How side chains shape a minibinder for a PadR-family regulator

Target, a bacterial DNA-binding transcriptional regulator of the PadR family (possibly one domain of it): MNYMRTLKYAILGLLNREPLTGYDIAREFKKDLGEFWTATHSQIYPELKKLLAEGLIVFEVQISGEVLEKKLYSITGQGQKEFLTWLKKDEPMEPTPKDIFRLRMYFSNYMDSATRLQLLEHQLQQHKDRLSHLQTNMLRYDSVPPLESDTFGDYLVLDGAIIREKATIQWLENFIAYCRK
Starting minibinder, 63 residues, the first parent sequence: MTKEELIERLEAELVASFKNYRAEEKLADENKGTPNAAYYKKQEYLAWRVYREVRRALWEARR

The predicted pose of the binder on its target:
């Protein structure tokens, strides 16, 4: 339960890899990072302002023009120290997230059979679609990236997400099979 | 080529590569859910990588 500025460390981690514009950072939260960690434009820019004020990042003007953002942010030595200290923390696993669908299925004996099957089949299709999406993302990798590369963590998290979707699909398929007996 | 000439070229390439990335992003969005979705998603990713490489090269050239 450390909601206080977890976005800070996501931004510092991105900037620890390379200098980025605010657009570049927002794109990370829309694309690859956003598969697992959400943040909106309205959350990102205020955080950049705070990080500047704290001396954890700096910026320089990249290019004048309307096509690209002017400010290119980079991490400072102090920002890197704070990021690396946070990164090494060994904290207990977080509690299982709430899941409304799981709660509904927990009480599913109070549903008629047709309604229960319809809900299960709709969830199953959504998870299959998500698995297909994640597997399409996996096509960017020819092999497991080197351990020291910036892409190893991206690969590792994506691989785990695929495994979890496959497991959820199997659970739903088993449940549907029970209901059809 | 002088440092100033290299920087000027990289600045032009940065703009061009960003525009190309945005065009590929639009194509990927337009083809979401079609049989061509995977192809355009990969083209967007490759265009993004080119833009990032140019950005990094410009940043390094200014050091």
């Amino acid at each position: 339960m450390n909601y206080m500025r977890t976005l800070k460390y996501a931004i510092l981690g991105l900037l620890n890899r390379e200098p980025l514009t605010g657009y570049d950072i927002a794109r990370e939260f829309k694309k690859d990072l956003g598969e697992f960690w959400t943040a909106t434009h309205s959350q990102i820019y205020p955080e950049l302002k705070k990080l500047l004020a704290e001396g954890l990042i700096v910026f320089e003007v990249q290019i004048s023009g309307e096509v690209l953002e002017k400010k290119l942010y980079s991490i400072t030595g102090q920002g890197q120290k704070e990021f690396l200290t946070w990164l090494k923390k060994d904290e207990p696993m977080e509690p299982t997230p709430k899941d409304i669908f799981r709660l509904r299925m927990y009480f599913s004996n109070y549903m008629d059979s047709a309604t229960r099957l319809q809900l299960l089949e709709h969830q199953l299709q959504q998870h299959k679609d998500r698995l297909s999406h994640l597997q399409t993302n996996m096509l960017r990798y020819d092999s497991v990236p080197p351990l020291e590369s910036d892409t190893f963590g991206d690969y590792l998290v994506l691989d785990g997400a695929i495994i979890r979707e496959k497991a959820t699909i199997q659970w739903l398929e088993n449940f549907i099979a029970y209901c059809r007996k | 080529m002088t440092k100033e000439e290299l920087i000027e070229r990289l600045e032009a390439e940065l703009v061009a590569s960003f525009k190309n990335y945005r065009a590929e992003e639009k194509l990927a969005d337009e083809n979401k859910g079609t049989p061509n979705a995977a192809y355009y998603k990969k083209q967007e990713y490759l265009a993004w990588r080119v833009y990032r490489e140019v950005r990094r090269a410009l940043w390094e050239a200014r050091r």

The site on the target mixes charge with grease. Acidic residues E18, D24, E28, D32 and E60 lie near basic ones, R17, R27, K31 and R140, while I63, V67, L68 and L72 offer a nonpolar surface. The binder meets it with two helices. From helix 1, L14 and F18 cover the nonpolar patch, with E11 against I63 and K19 against V67. From helix 2, E44 forms salt bridges with the target's R27 and K31, W48 and Y51 sit at D24, and R52, R55 and R56 pair with E18. Near the binder's C-terminus, W59 lies against P19, E60 and L72, R62 reaches the backbone of Q62, and R63 pairs with E60.

Every structure and every effect described here is computed, not measured, and whether any of these designs really binds is unknown. Each mutant is compared with the parent sequence, which is the best design so far.

The first mutant carries R22N, in helix 1. In the parent sequence, R22 makes only marginal contact with the target's Y23. Predicted effect on affinity, R22N: detrimental, and strongly so. The model does not settle on a reliable placement for N22, so no new contact can be read from it. Asparagine is shorter and uncharged, and may lose what little reach arginine has, but so slight a starting contact does not explain so large a drop.

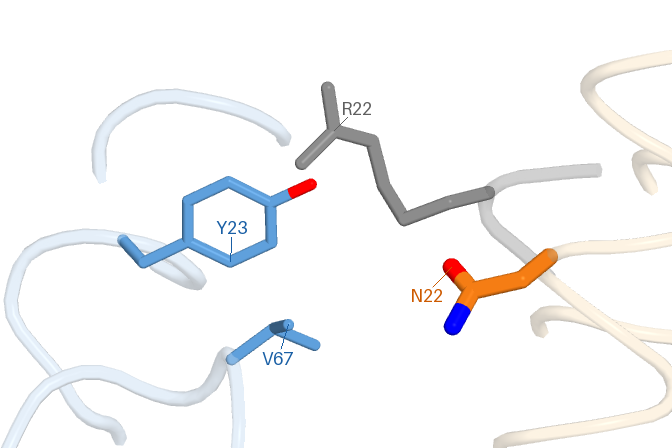
Close-up of R22N, with the old side chain in gray, the new one in orange and the target's Y23 and V67 in blue. Here and below, any dashes link polar atoms that lie close in one sampled model; some don't hold up in repeat predictions, and the text doesn't count them.

The next mutant combines V15L/K19Y, both in helix 1. V15 lightly grazes the target's I63 and L68, and K19 lies along V67. With V15L/K19Y in place, binding is predicted to fall by a wide margin. Neither new side chain is positioned with confidence. Both mutations change the shape of the surface facing the nonpolar patch, which may disturb the fit, but the pair cannot show which one does the harm.

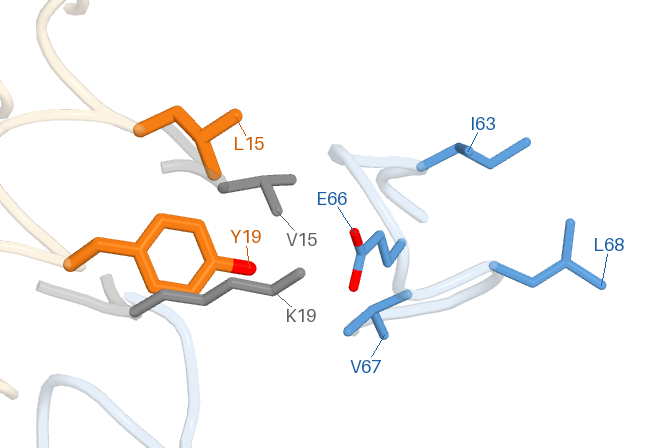
Close-up of V15L/K19Y, with the target's I63, E66, V67 and L68.

R22Y/R62K changes one residue in each helix. R22 has its marginal contact with the target's Y23, and R62, near the end of helix 2, hydrogen-bonds to the backbone of Q62. Engagement of the target by the R22Y/R62K variant is predicted to wane, plainly though not drastically. The model gives no dependable position for Y22 or K62. Lysine keeps the positive charge of R62 but not its larger, flatter end group, so the bond to Q62 may be harder to keep. The share owed to R22Y stays open.

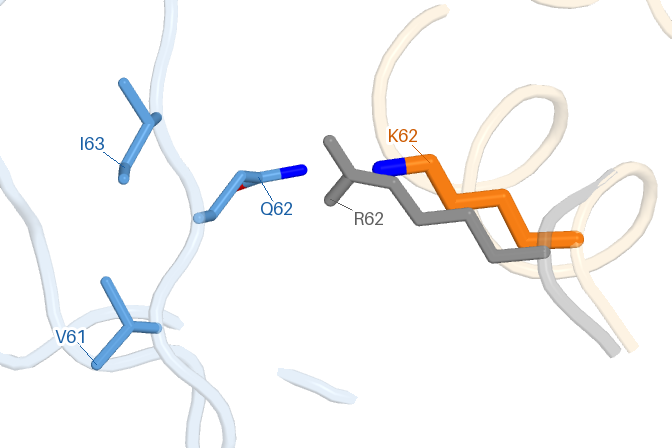
Close-up of R62K, from the R22Y/R62K mutant, with the target's V61, Q62 and I63.

R62H takes up the same helix 2 position alone. The parent sequence still has R62 bonded to the backbone of the target's Q62. If R62H is applied to the binder, binding is expected to go down, and far down. H62 has no trustworthy placement in the model. Histidine is shorter than arginine, so it may not reach the Q62 backbone as well.

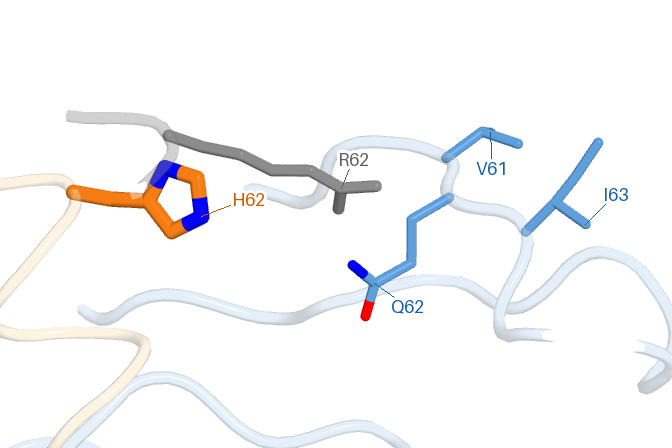
Close-up of R62H, with the target's V61, Q62 and I63.

V15W returns to helix 1, where V15 touches the target's I63 and L68 only lightly. V15W is probably much looser than the parent sequence, according to the model. The new tryptophan cannot be located reliably. It is far bulkier than valine, and the likely reason is lack of room. V15L, also larger than valine, fits that reading, although it was tested only alongside K19Y.

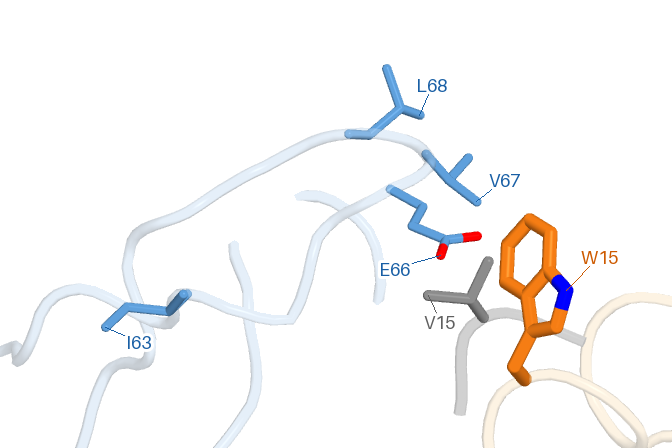
Close-up of V15W, with the target's I63, E66, V67 and L68.

R55Q lies in the middle of the helix 2 contact surface. R55 forms salt bridges with the target's E18 and D24 and rests against L72. The effect of R55Q on binding is predicted to be favorable, by a clear margin. Q55 hydrogen-bonds to D24 and keeps its place against L72. Around it, the binder's R52 gains a salt bridge with D24 and a hydrogen bond to the backbone of P19, and R62 now also lies against Q62. L14 loses its contact with Q62, and Y21 its contact with R27. A neutral polar side chain may suit this spot because neighboring R52 can then supply the charge for D24. R55Q is carried forward into the new parent sequence.

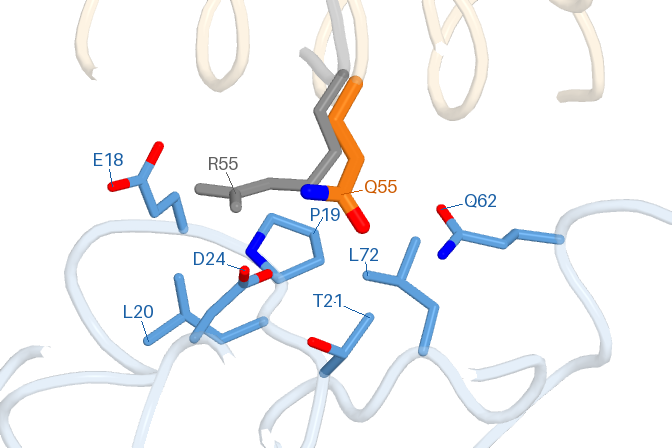
Close-up of R55Q, with the target's E18, P19, L20, T21, D24, Q62 and L72.

Y45E, in helix 2, replaces a tyrosine that lies against the target's R140. Predicted effect on affinity, Y45E: detrimental, and severely so. The model leaves E45 without a settled position. An acid beside R140 might look attractive on charge alone, so charge does not explain the result. More likely the loss of the aromatic ring matters.

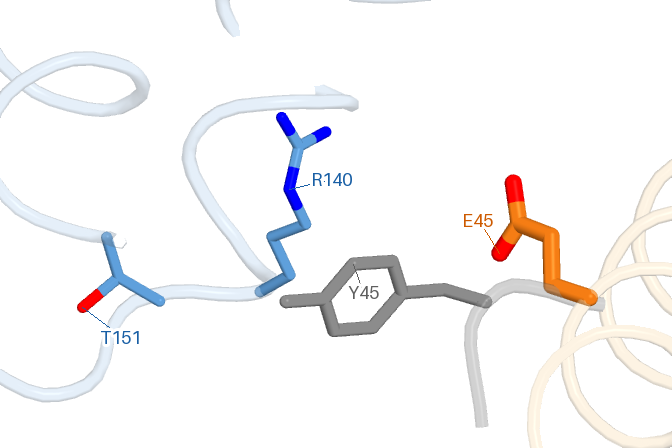
Close-up of Y45E, with the target's R140 and T151.

E44T/R52M alters two charged residues of helix 2. E44 forms salt bridges with the target's R27 and K31. R52 does so with E18 and D24, and also hydrogen-bonds to the backbone of P19. With E44T/R52M in place, binding is predicted to fall sharply. Neither T44 nor M52 is placed with any certainty. Both replacements are uncharged, so neither can form the salt bridges of the residue it replaces, which probably contributes. The two losses cannot be told apart.

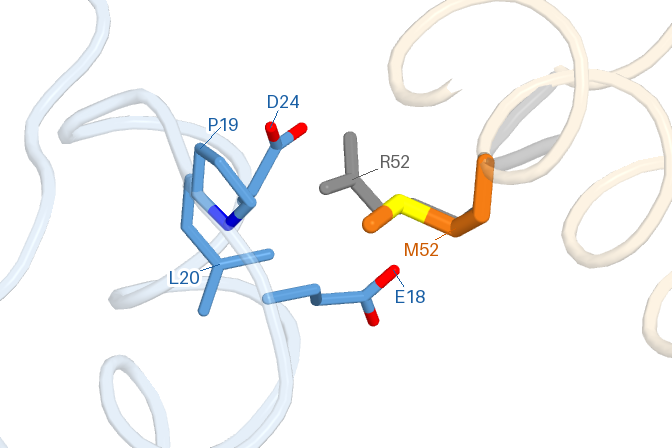
Close-up of R52M, from the E44T/R52M mutant, laid onto the parent's pose with the target's E18, P19, L20 and D24.

E11K/R62P changes helix 1 and the end of helix 2. E11 lies against the target's I63, while R62 bonds to the backbone of Q62 and rests on its side chain. Engagement of the target by the E11K/R62P variant is predicted to wane heavily. No reliable position emerges for K11 or P62. Proline has no side chain that could replace arginine's hydrogen bond, and it tends to disrupt helices, so R62P is a plausible cause. E11K may add to the damage.

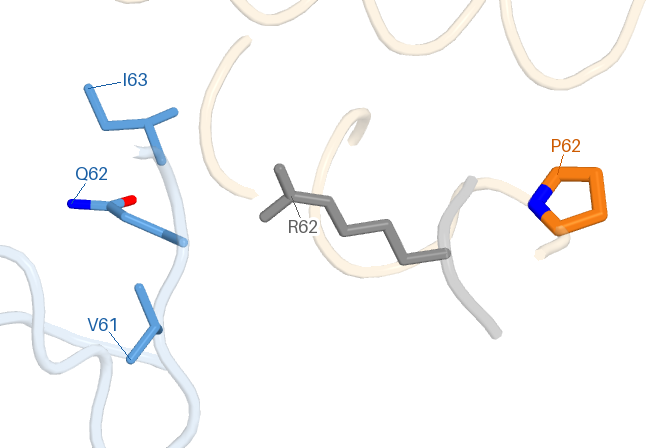
Close-up of R62P, from the E11K/R62P mutant, laid onto the parent's pose with the target's V61, Q62 and I63.

R63N changes the binder's last residue, in the loop after helix 2. R63 forms a salt bridge with the target's E60. If R63N is applied to the binder, binding is expected to go down, clearly but less steeply than in the worst cases. N63 still finds E60, through a hydrogen bond. Without a positive charge, asparagine probably holds this acid less firmly.

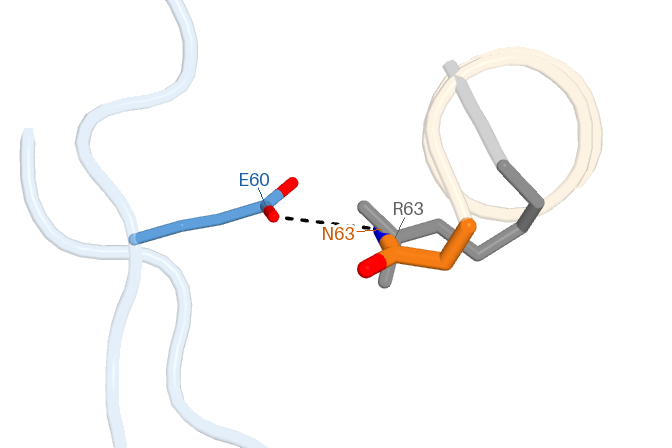
Close-up of R63N, with the target's E60.

R62K/R63F alters the last two residues together. R62 is bonded to the backbone of the target's Q62 and lies against its side chain, and R63 pairs with E60. R62K/R63F is probably much looser than the parent sequence, by the model's estimate. K62 holds no lasting contact with the target, and F63 merely leans on E60, although Y21 regains its contact with R27. Phenylalanine cannot form a salt bridge with E60, and lysine appears to lose arginine's grip on Q62. Either change, or both, may be responsible.

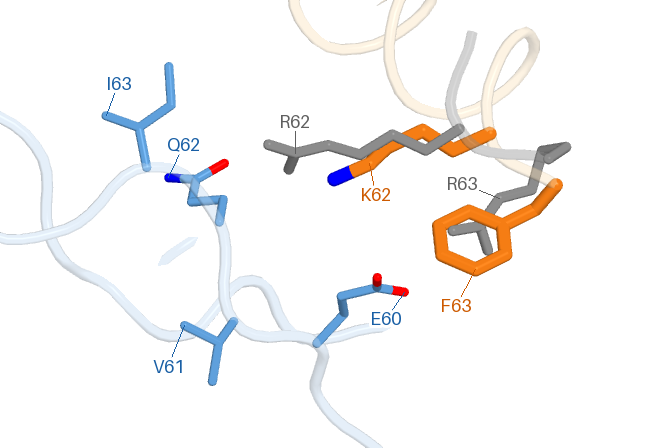
Close-up of R62K/R63F, with the target's E60, V61, Q62 and I63.

E11Q/Q55L pairs a helix 1 mutation with one in helix 2. E11 lies against the target's I63, while Q55 hydrogen-bonds to D24 and rests against L72. The effect of E11Q/Q55L on binding is predicted to be strongly detrimental. The model cannot place Q11 or L55 dependably. Leucine is nonpolar and cannot hydrogen-bond to D24 as glutamine does, which may account for part of the loss. How much E11Q contributes is unresolved.

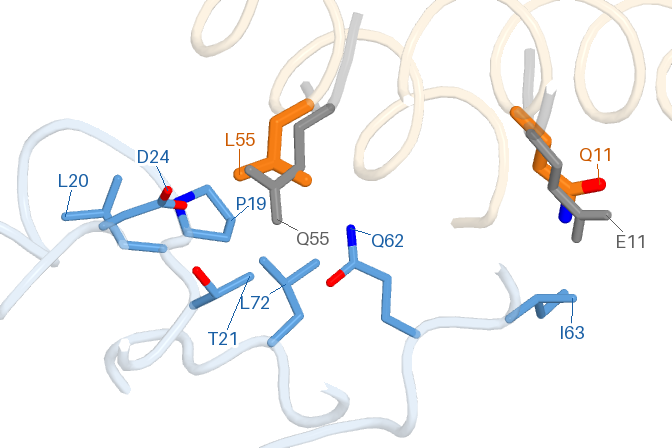
Close-up of E11Q/Q55L, with the target's P19, L20, T21, D24, Q62, I63 and L72.

R22M revisits helix 1, where R22 has only its faint contact with the target's Y23. Predicted effect on affinity, R22M: none to speak of. M22 rests against V67 instead. Methionine is nonpolar and longer than asparagine, so it can plausibly use this nonpolar neighbor, yet the added contact brings no predicted gain. The parent sequence keeps R22.

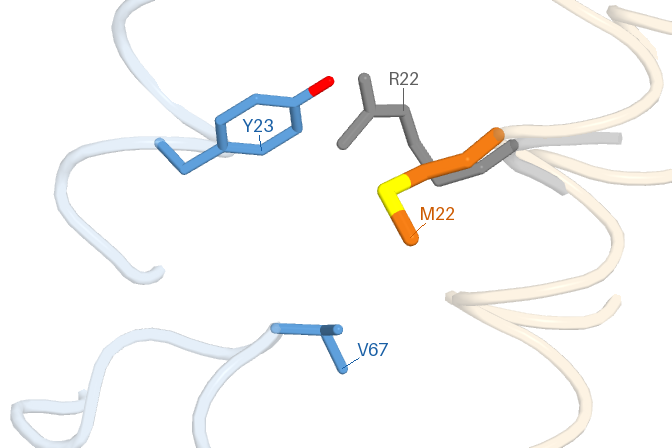
Close-up of R22M, with the target's Y23 and V67.

K41N/R52K changes two basic residues of helix 2. K41 now lies against the target's T136. R52 forms salt bridges with E18 and D24 and hydrogen-bonds to the backbone of P19. With K41N/R52K in place, binding is predicted to rise clearly. N41 hydrogen-bonds to N137. K52 keeps the salt bridge with D24 and the bond to the P19 backbone, and rests against E18. Asparagine's polarity suits N137, and lysine preserves the positive charge that the acids call for, but the gain cannot be divided between them. Both mutations join R55Q in the parent sequence.

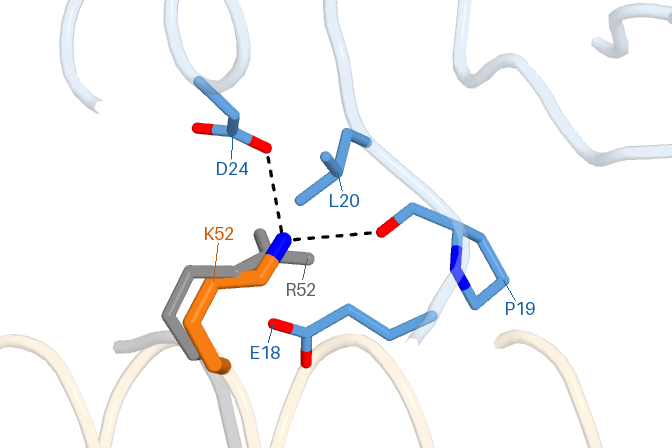
Close-up of R52K, from the K41N/R52K mutant, with the target's E18, P19, L20 and D24.

Y45R puts a basic residue where Y45 lies against the target's R140. Engagement of the target by the Y45R variant is predicted to wane, by a plain margin. R45 forms a salt bridge with D32 and still touches R140, but this sets two positive charges close together. Elsewhere, R49 loses its salt bridge with E18, K52 its contact with E18, and R56 its hydrogen bond to the backbone of R17. Repulsion from R140 may offset the gain at D32.

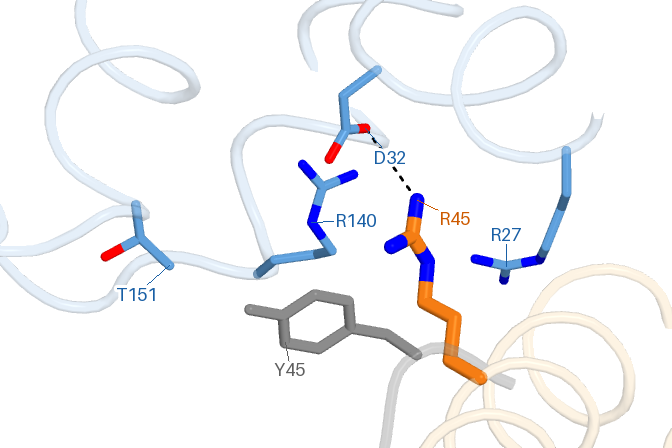
Close-up of Y45R, with the target's R27, D32, R140 and T151.

T34S is a small change in the loop between the helices, where T34 has no lasting contact with the target. If T34S is applied to the binder, binding is expected to stay about level. S34 does not engage the target either. Serine is a slightly smaller relative of threonine, so little change is unsurprising. T34 stays in the parent sequence.

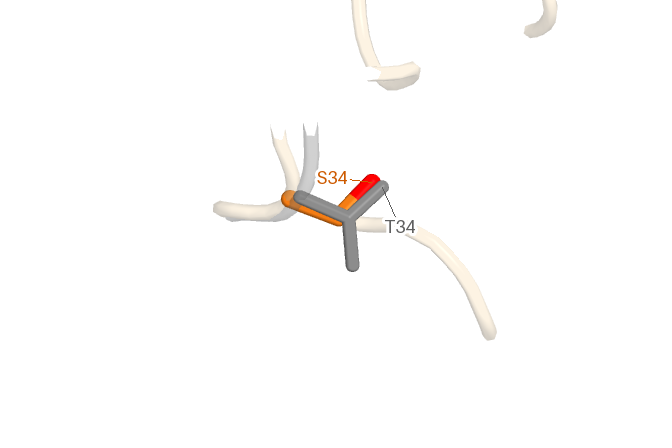
Close-up of T34S, where no target residue is near enough to be drawn.

Y45W exchanges one aromatic residue for another at the helix 2 position facing the target's R140. Y45W is probably tighter than the parent sequence, by a clear margin in the model. W45 covers both R140 and Y141. Nearby, N41 gains contact with T136 and a hydrogen bond to R140, and K42 also comes to rest on R140. R49 loses its salt bridge with E18, and K52 gives up its ties to D24 and the P19 backbone. Tryptophan's larger aromatic surface probably explains the wider contact. Y45W is carried forward.

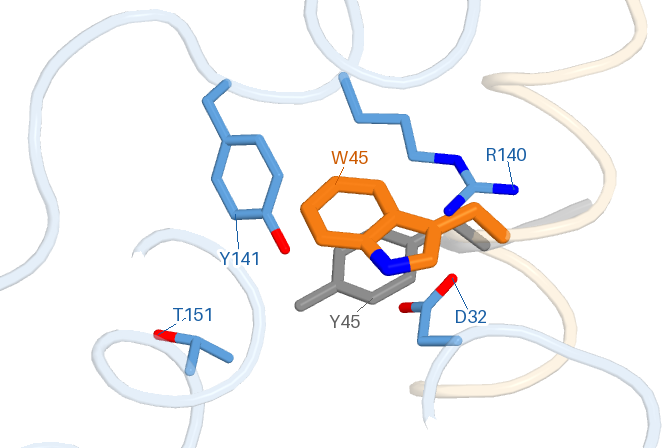
Close-up of Y45W, with the target's D32, R140, Y141 and T151.

Y51Q/R62F changes two residues of helix 2. Y51 hydrogen-bonds to the target's D24 and lies against it, while R62 bonds to the backbone of Q62 and rests on its side chain. The effect of Y51Q/R62F on binding is predicted to be strongly detrimental. Neither Q51 nor F62 has a dependable placement. Phenylalanine cannot make arginine's hydrogen bond, and glutamine lacks tyrosine's ring, so either loss may matter.

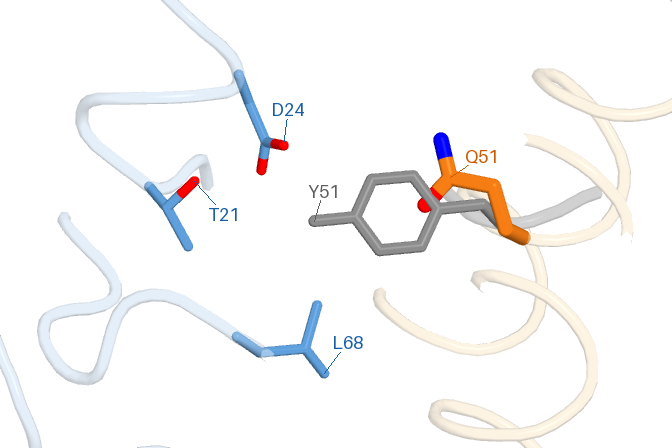
Close-up of Y51Q, from the Y51Q/R62F mutant, laid onto the parent's pose with the target's T21, D24 and L68.

The best design overall therefore carries K41N, Y45W, R52K and R55Q, and its predicted binding is far better than that of the starting sequence.

Final minibinder: MTKEELIERLEAELVASFKNYRAEEKLADENKGTPNAAYYNKQEWLAWRVYKEVQRALWEARR

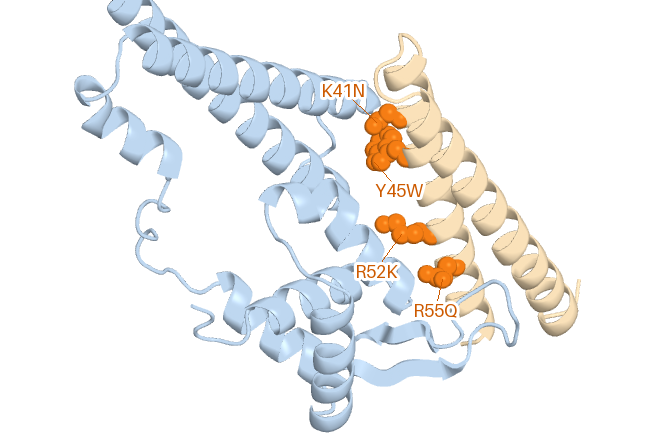
The whole final complex, with the target in pale blue, the binder in pale orange and the side chains that differ from the start as orange spheres.

What does this target want from a binder? Along helix 2, the predictions favor a broad aromatic at position 45, against the target's R140 and Y141: tryptophan does better than tyrosine, while glutamate and arginine both do worse. At 55 they favor glutamine, a neutral polar residue that can bond to D24 and still lie against L72. Leucine there fares badly, though only in company with E11Q. At 52 a positive charge suits the acidic E18, D24 and E28. Lysine appears in a better pair and methionine in a worse one, so this lesson is tentative, as is the case for asparagine at 41.

At the C-terminal end, the predictions favor keeping arginine at 62 for the backbone of Q62. Histidine fails there alone, and lysine, proline and phenylalanine fail in combinations. Arginine at 63 suits E60 better than asparagine does.

On helix 1, position 15 is best left as a small valine, and position 22 tolerates methionine but not asparagine. L14 and F18 cover the nonpolar patch of I63, V67 and L68, and W48 and W59 add broad contacts from helix 2. None of these four was varied, so their importance is inferred from contacts alone. E11, E44 and Y51 were changed only within losing pairs, which makes keeping them the cautious choice. Above all, the predictions advise against removing a charge that has an opposite partner on the target, unless the replacement can still bond there and a neighbor can supply the charge.